Seventeen nanobody variants... 

A nanobody against serine acetyltransferase, side chain by side chain

An arginine stood out on a loop of serine acetyltransferase from Bacteroidales, the target of this nanobody. In the starting design, the binder's CDR3 loop surrounded it with acidic side chains, a proline and a tyrosine, while CDR2 lay across a neighbouring hydrophobic patch. All structures and effects on binding here were computed, so they are plausible guesses and not measurements.

Target sequence: MVVDYKKFQTWHKKSFLSMFFGLPEFRYLFFYRLRINCLIFRILLKPLQFFNCHNLFIGCSDIGGGLFIEHGFSTIVSCAKMGENCMINQQVTIGWKSIIGDNVKIRTGAFIKDRVVIGNDVIIGAGAVVIRDVPPHSIVVGTPARVIKTRNSESEPWVEVG

Starting nanobody: QVQLVESGGGLVQAGGSLRLSCAASGFTVGTYAMAWFRRAPGKEREFVAAITPYLPATFYTDSVKGRFTISRDHAKNTVSLQMNSLRPEDTAVYYCAAADYGPYIESEDDAEYWGQGTRVTVSA

The predicted pose of the binder on its target:
């Protein structure tokens, strides 16, 4: 949760309390992390779910630190695993038992099919429909999604496929 | 063309270990989904273990969890199944399977390519 908080703070530049009461997606992630990591809180915090964002569902129990959720409205996260430092916008559907690597950014309205594997360092463009596995260090867009840019490492600029 | 050739089968006593190897040609291991299946005498072929493309994620059927380990070797372009604490119930023909882009392998229907199999016999 501390790494998640820092991601949100870096983006919003707000205090914990300001984000907790002002950002439903942050509040949802906070209680999600408590439920997953603490058995006592799993039972005691269940009634408090009524105060959370009702249109955000995280069904994956294995999500790495540093998750940033921007808005989160109408979003379903049904992956089997998600790595570290990922970002999820609103209206995102992440299919059942999909596997998401580290540093994956999933833009507004994107769809990831069930059991698809997304490599590390991937950007899934807005509205993309991902029905096949995505190699690492890729930007994919479209319906069906295709790779339009790649790079050799996270520290290098994106290059058009070409 | 894609080809899968299994090796490493044989006869072993219960409690022993074997390492199966699947040599792949026509593609680079790590870009395809890979799995091991087995067919015991008189039974249907069943899922044993899988490894996903691009990530080190692995999956196992319940009866082999903690005993079997699937791995890949990029230098040799192989996928291996390390089988420890073998039981007579593990006696079967073991098959290597692979699939191009798409879902990782959990059932026979997910696999596109098959090896011919290698026989493992575990004596009591």
């Amino acid at each position: 949760m501390v790494v998640d908080y820092k991601k949100f703070q870096t983006w919003h530049k707000k205090s914990f309390l300001s984000m907790f009461f002002g950002l439903p997606e942050f509040r949802y992630l906070f209680f999600y992390r408590l439920r997953i990591n603490c058995l006592i809180f799993r039972i005691l915090l269940k009634p408090l779910q009524f105060f959370n964002c009702h249109n955000l569902f995280i069904g994956c129990s294995d999500i790495g630190g540093g998750l940033f959720i921007e808005h989160g409205f109408s979003t379903i996260v049904s992956c089997a695993k998600m790595g570290e430092n990922c970002m999820i916008n609103q209206q995102v559907t992440i299919g059942w038992k999909s596997i998401i690597g580290d540093n994956v950014k999933i833009r507004t309205g994107a769809f990831i099919k069930d059991r698809v594997v997304i490599g590390n360092d991937v950007i899934i463009g807005a509205g993309a429909v991902v029905i096949r596995d995505v190699p690492p260090h890729s930007i994919v867009v479209g319906t069906p999604a295709r790779v339009i840019k790649t790079r050799n490492s996270e520290s290098e600029p994106w290059v058009e496929v070409g | 063309q894609v080809q899968l050739v299994e090796s490493g089968g044989g006869l072993v006593q219960a409690g022993g270990s074997l390492r199966l190897s699947c040599a792949a040609s026509g593609f680079t291991v790590g870009t395809y989904a890979m799995a091991w299946f087995r067919r015991a005498p008189g039974k249907e072929r069943e899922f044993v273990a899988a490894i996903t493309p691009y990530l080190p994620a692995t999956f196992y059927t319940d009866s082999v969890k903690g005993r079997f380990t699937i791995s890949r070797d990029h230098a040799k372009n192989t996928v291996s199944l390390q089988m420890n604490s073998l039981r007579p119930e593990d006696t079967a023909v073991y098959y290597c399977a692979a699939a191009d882009y798409g879902p990782y392998i959990e059932s026979e229907d997910d696999a596109e390519y098959w090896g011919q199999g290698t026989r493992v016999t575990v004596s009591a």

Numbering runs sequentially along each chain, not by an antibody scheme, which makes that target arginine Arg115.

The first design carried Gly102→Tyr in CDR3, where the glycine only grazed the target's Arg132 and Asp133. In the prediction, this replacement seemed to hurt binding. No reliable pose emerged, but the loop may have lacked room for a ring or needed glycine's flexibility.

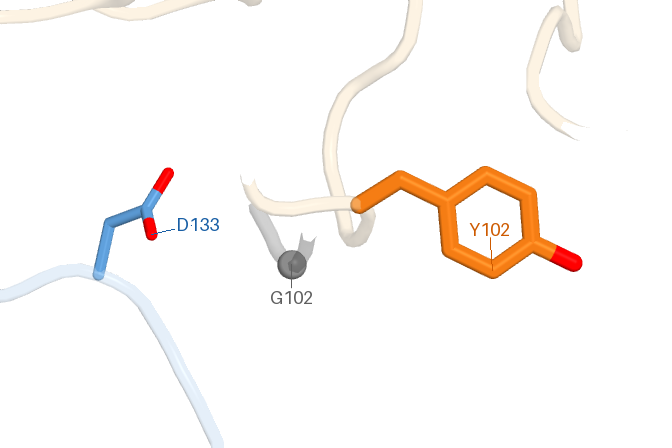
Gly102→Tyr beside the target's Asp133, with the old residue in gray, the new one in orange and target residues in blue. These views use one predicted model apiece and draw its polar contacts as dashes; the text follows the consensus of the predictions, so the two can differ.

Tyr54→Ile changed a CDR2 residue that lay against the target's Asp133, Val134, Pro135 and Pro136. When introduced into the starting binder, it impaired predicted binding. The new contacts were uncertain, though a short, branched side chain would probably cover those prolines less well than a flat ring.

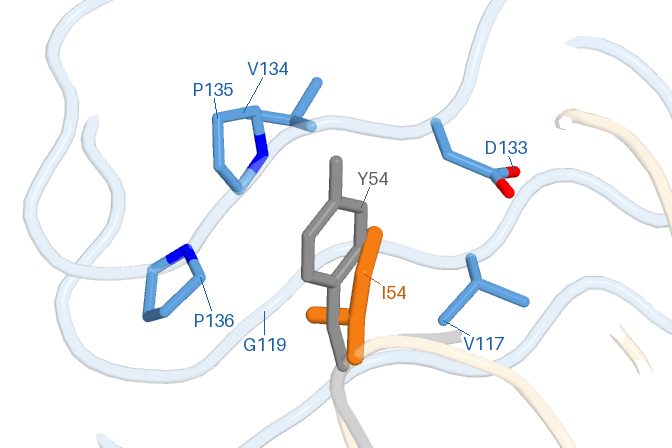
Tyr54→Ile with the target's Val117, Gly119 and Asp133 through Pro136.

Also in CDR2, Phe59→Ser replaced a ring that rested on the target's Ile99. Here, computed binding got much worse. The binder could not be placed with confidence, perhaps because a small, polar serine left the hydrophobic isoleucine uncovered.

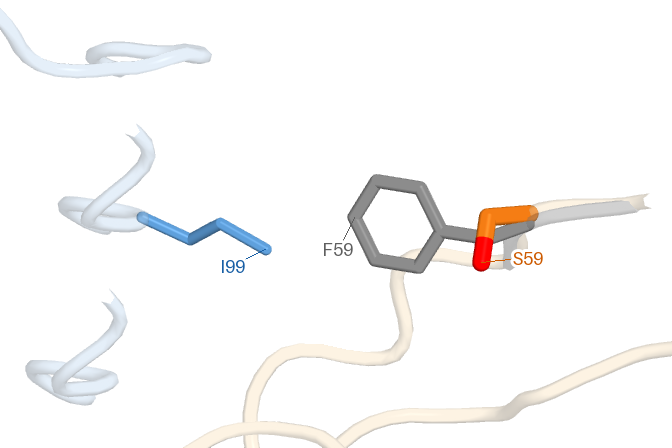
Phe59→Ser, laid onto the earlier design's pose, near the target's Ile99.

Gly102→Lys put a flexible, positive side chain in place of the glycine near the target's Arg132 and Asp133. It seemed to hurt modelled binding badly. There was no dependable pose, and any attraction to the aspartate apparently failed to make up for losing glycine.

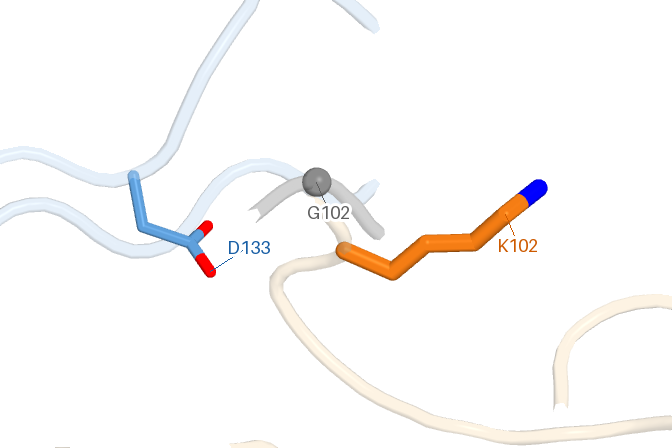
Gly102→Lys, overlaid on the earlier pose, with the target's Asp133.

Ala57→Thr enlarged a small CDR2 residue that touched the target's Ile99. In this binder, it improved predicted binding, and the design became the running best. Threonine touched the same isoleucine, so the contacts alone did not explain the gain, although its slightly greater bulk may have made a closer fit.

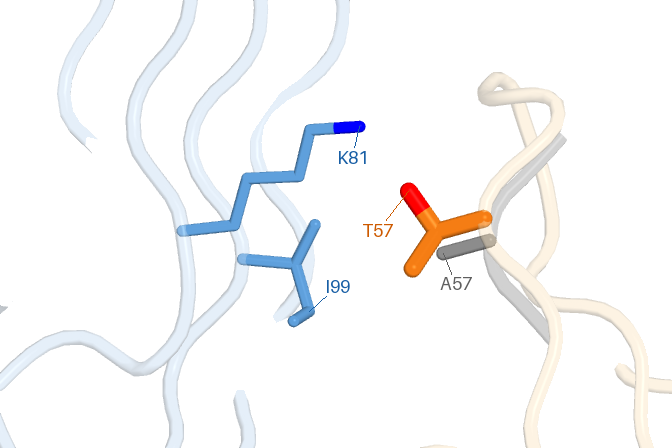
Ala57→Thr with the target's Lys81 and Ile99.

With Thr57 carried forward, Ala33→His changed a CDR1 residue that had no lasting contact with the target. With this replacement, predicted binding got worse. The histidine formed a hydrogen bond to the target's Asp133, and the binder's Tyr104 gained packing against target Lys97. However, the binder's Pro53 came off target Val117, and its Tyr54 came off Asp133. The new bond may not have paid for the disturbance to CDR2.

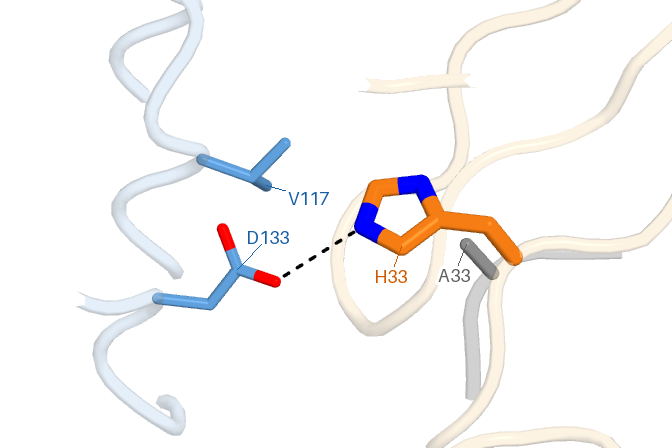
Ala33→His with the target's Val117 and Asp133.

The next design combined Thr52→Leu in CDR2 with Asp110→Tyr in CDR3. The threonine had leaned on the target's Val117, and the aspartate had formed a salt bridge with its Arg115. Together they seemed to do great harm to computed binding. No trustworthy pose remained, and crowding at Val117, the missing negative charge or both could have been responsible.

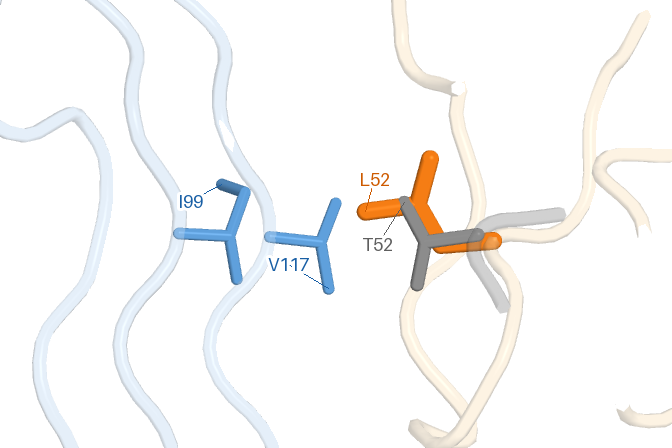
Thr52→Leu with the target's Ile99 and Val117.

Tyr54→Phe and Thr57→Tyr came together, the first at the ring lying along the target's Asp133 through Pro136, the second over its Ile99. Introduced into the running best, they impaired predicted binding. Phe54 kept the tyrosine's partners, and Tyr57 reached target Lys81 as well as Ile99, but the binder's Thr52 lost target Val117. The larger residue at 57 may have shifted the loop, though the missing hydroxyl at 54 could also have mattered.

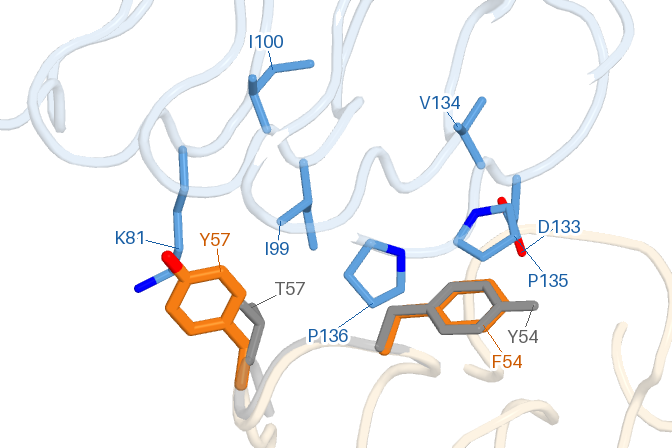
Tyr54→Phe and Thr57→Tyr with the target's Lys81, Ile99, Ile100 and Asp133 through Pro136.

Gly102→Arg replaced the CDR3 glycine, which in the running best just brushed the target's Asp133. When it came to arginine, modelled binding got far worse, and the pose was unresolved. Since tyrosine and lysine had also lost ground, the likeliest reading was that this position needed glycine's small size or backbone freedom.

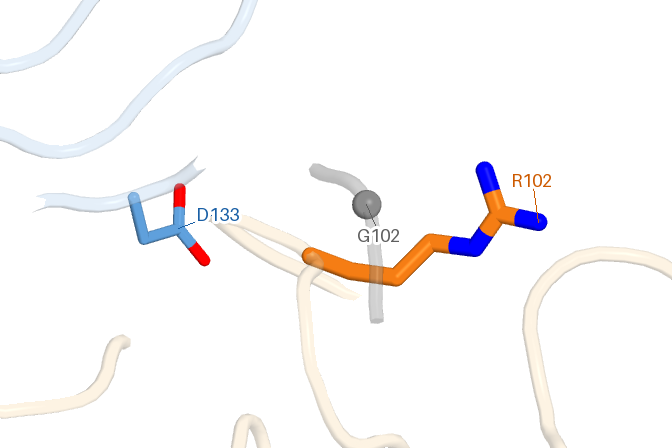
Gly102→Arg, placed on the earlier pose, beside the target's Asp133.

Leu55→Thr was paired with Ile105→Ala. The CDR2 leucine had nestled among the target's Ile99, Gly101, Val117 and Gly119, while the CDR3 isoleucine hardly reached its Arg115. The pair seemed to hurt predicted binding severely and left no convincing pose. Losing the leucine's hydrophobic bulk was the obvious suspect, but neither replacement was tried alone.

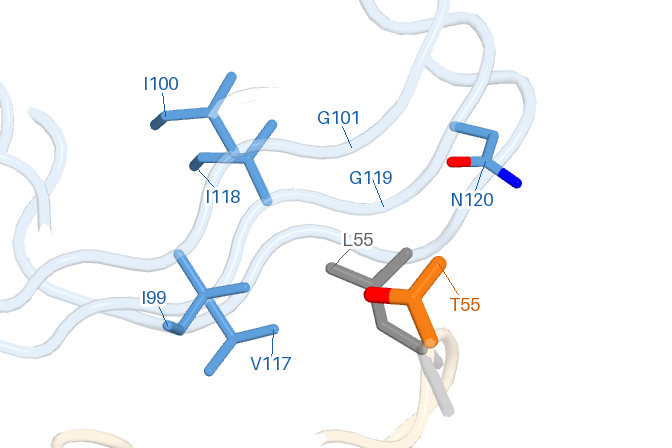
Leu55→Thr with the target's Ile99 through Gly101 and Val117 through Asn120.

Tyr101→Arg exchanged a CDR3 ring that lay against the target's Arg132. Once introduced, it improved computed binding, and this design became the running best. The new arginine only skimmed Arg132 and Asp133, so its contacts offered little explanation. A loose attraction to the aspartate was possible, despite the positive charge next door.

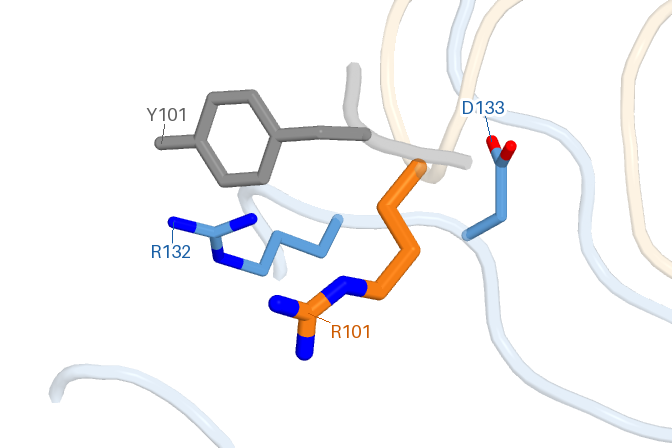
Tyr101→Arg with the target's Arg132 and Asp133.

On a binder now carrying Thr57 and Arg101, Pro53→Arg replaced a CDR2 proline that touched the target's Val117. This time, predicted binding got worse. Arg53 kept that contact and added a salt bridge to target Asp133, but its neighbours rearranged. The binder's Thr52 moved from target Val117 to Ile99, and its Tyr54 traded Asp133 for Val117. Its Thr57 lost Ile99, which its Pro103 picked up. This reshuffling may have cost more than the salt bridge supplied.

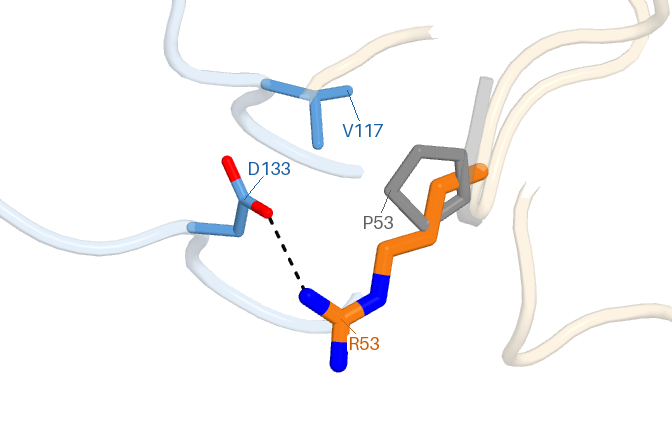
Pro53→Arg with the target's Val117 and Asp133.

Phe59→Tyr added a hydroxyl to the binder's ring over target Ile99. In the prediction, it seemed to hurt binding greatly. No reliable pose showed why, but the hydroxyl may have lacked room or a polar partner. Taken with the serine result, this suggested a need for a sizeable, wholly nonpolar side chain.

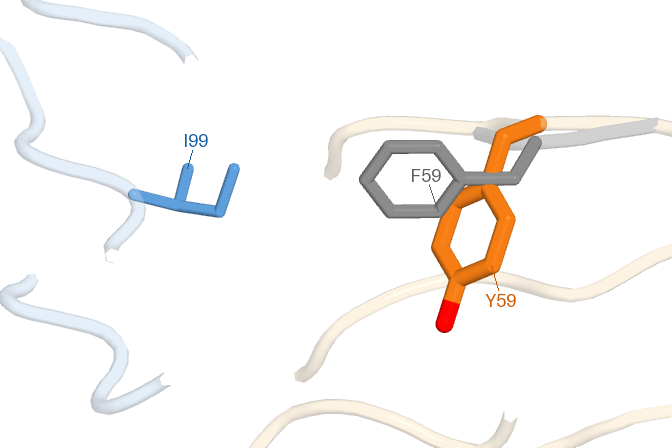
Phe59→Tyr, laid onto the earlier pose, with the target's Ile99.

Arg101→Lys and Gly102→Arg altered adjacent CDR3 residues, both in faint contact with the target's Asp133 and the first also with its Arg132. Put into this binder, they sharply impaired modelled binding. Neither new side chain held a steady contact, although the binder's Pro103 gained one with target Val116. The result fitted the earlier cost of Gly102→Arg alone, leaving the lysine's share unknown.

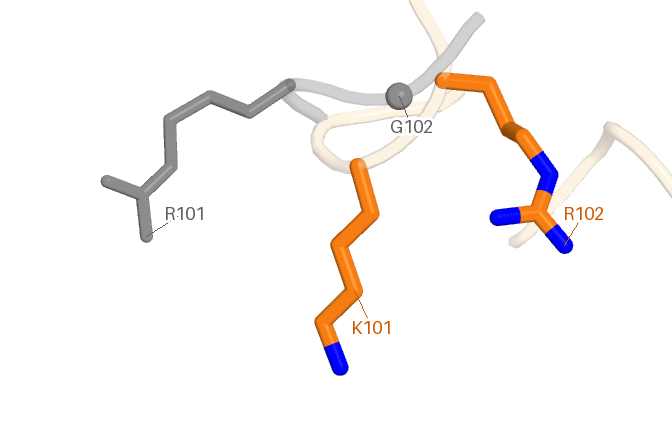
Arg101→Lys and Gly102→Arg, with the old binder laid onto the new pose and no target residue near enough to draw.

Another design joined Ala33→His with Pro53→Arg. The alanine had no stable partner on the target, and the proline sat against its Val117. When it came to this pair, predicted binding got better, giving a new running best. His33 hydrogen-bonded to target Asp133 and packed against Val117, while Arg53 formed a salt bridge with Asp133.

Each replacement had lost ground separately, but together they left the neighbouring contacts intact. Histidine may have taken over the proline's job at Val117, letting arginine engage the aspartate without displacing CDR2. His33 alone had been tried before the binder acquired Arg101, so that change of background could also have contributed.

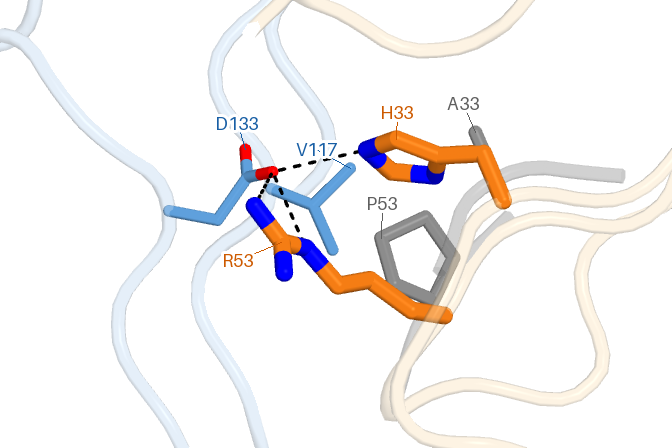
Ala33→His and Pro53→Arg with the target's Val117 and Asp133.

From that design came His33→Lys with Glu106→Tyr. The histidine had touched the target's Val117 and Asp133, and the CDR3 glutamate had made salt bridges to its Lys97 and Arg115. The combination seemed to hurt computed binding heavily. Lys33 formed a salt bridge with Asp133, but Tyr106 scarcely reached the glutamate's partners, and the binder's Arg101 came close to the like-charged target Arg132. Lost salt bridges, lost Val117 packing and repulsion could all have played a part.

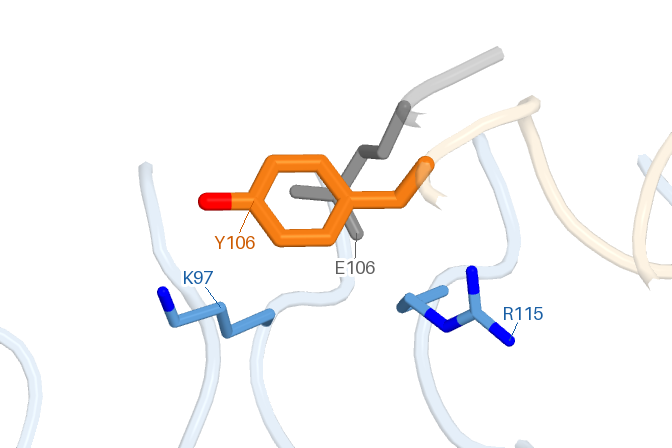
Glu106→Tyr with the target's Lys97 and Arg115.

Asp100→Thr removed a negative charge from CDR3, at a residue in glancing contact with the target's Arg132. When introduced into this binder, it had essentially no effect on predicted binding, and the running best kept its aspartate. The threonine made no lasting contact, and the aspartate had probably contributed little.

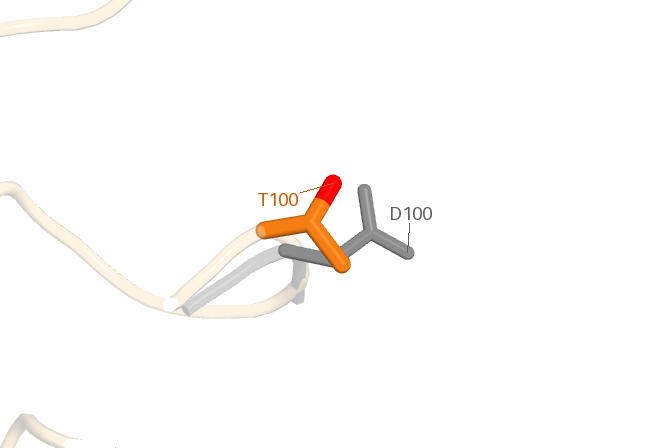
Asp100→Thr, with no target residue close enough to draw.

The best design overall carried Ala33→His, Pro53→Arg, Ala57→Thr and Tyr101→Arg. It was predicted to bind far better than the start, and its interface was modelled with confidence.

Final nanobody: QVQLVESGGGLVQAGGSLRLSCAASGFTVGTYHMAWFRRAPGKEREFVAAITRYLPTTFYTDSVKGRFTISRDHAKNTVSLQMNSLRPEDTAVYYCAAADRGPYIESEDDAEYWGQGTRVTVSA

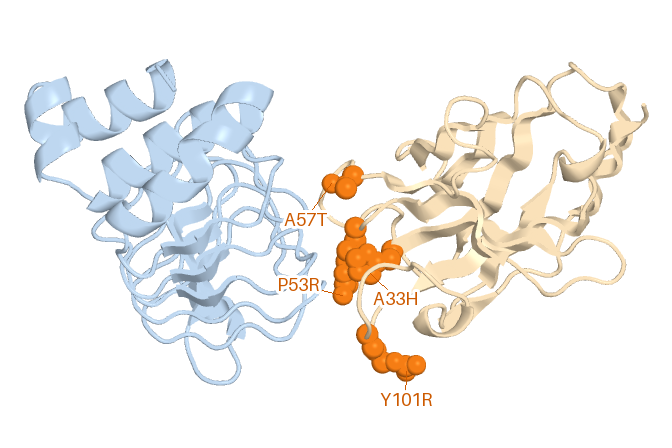
The whole final complex, with the target in pale blue, the binder in pale orange and the side chains that differ from the start as orange spheres.

Against this target, the predictions favored hydrophobic cover in the middle of the site and matching charges around it. Over the target's Ile99 and Val117, that meant binder Leu55 and Phe59, flanked by compact threonines at 52 and 57, with the aromatic Tyr54 along target Pro135 and Pro136. The target's Arg115 was met by the binder's acidic Glu106 and Asp110 and by the rings of Pro103 and Tyr104, with Glu106 and Tyr104 also holding target Lys97. Its Asp133 was best served by the binder's His33 and Arg53 together, and arginine was preferred to tyrosine at binder position 101.

The predictions argued against a large side chain in place of the binder's Gly102, serine or even tyrosine at 59, and isoleucine at 54. Designs that gave up Leu55 or either acid facing Arg115 also fared poorly, though always alongside another replacement. New polar contacts to the target's Asp133 were favored only when the surrounding interface stayed in place.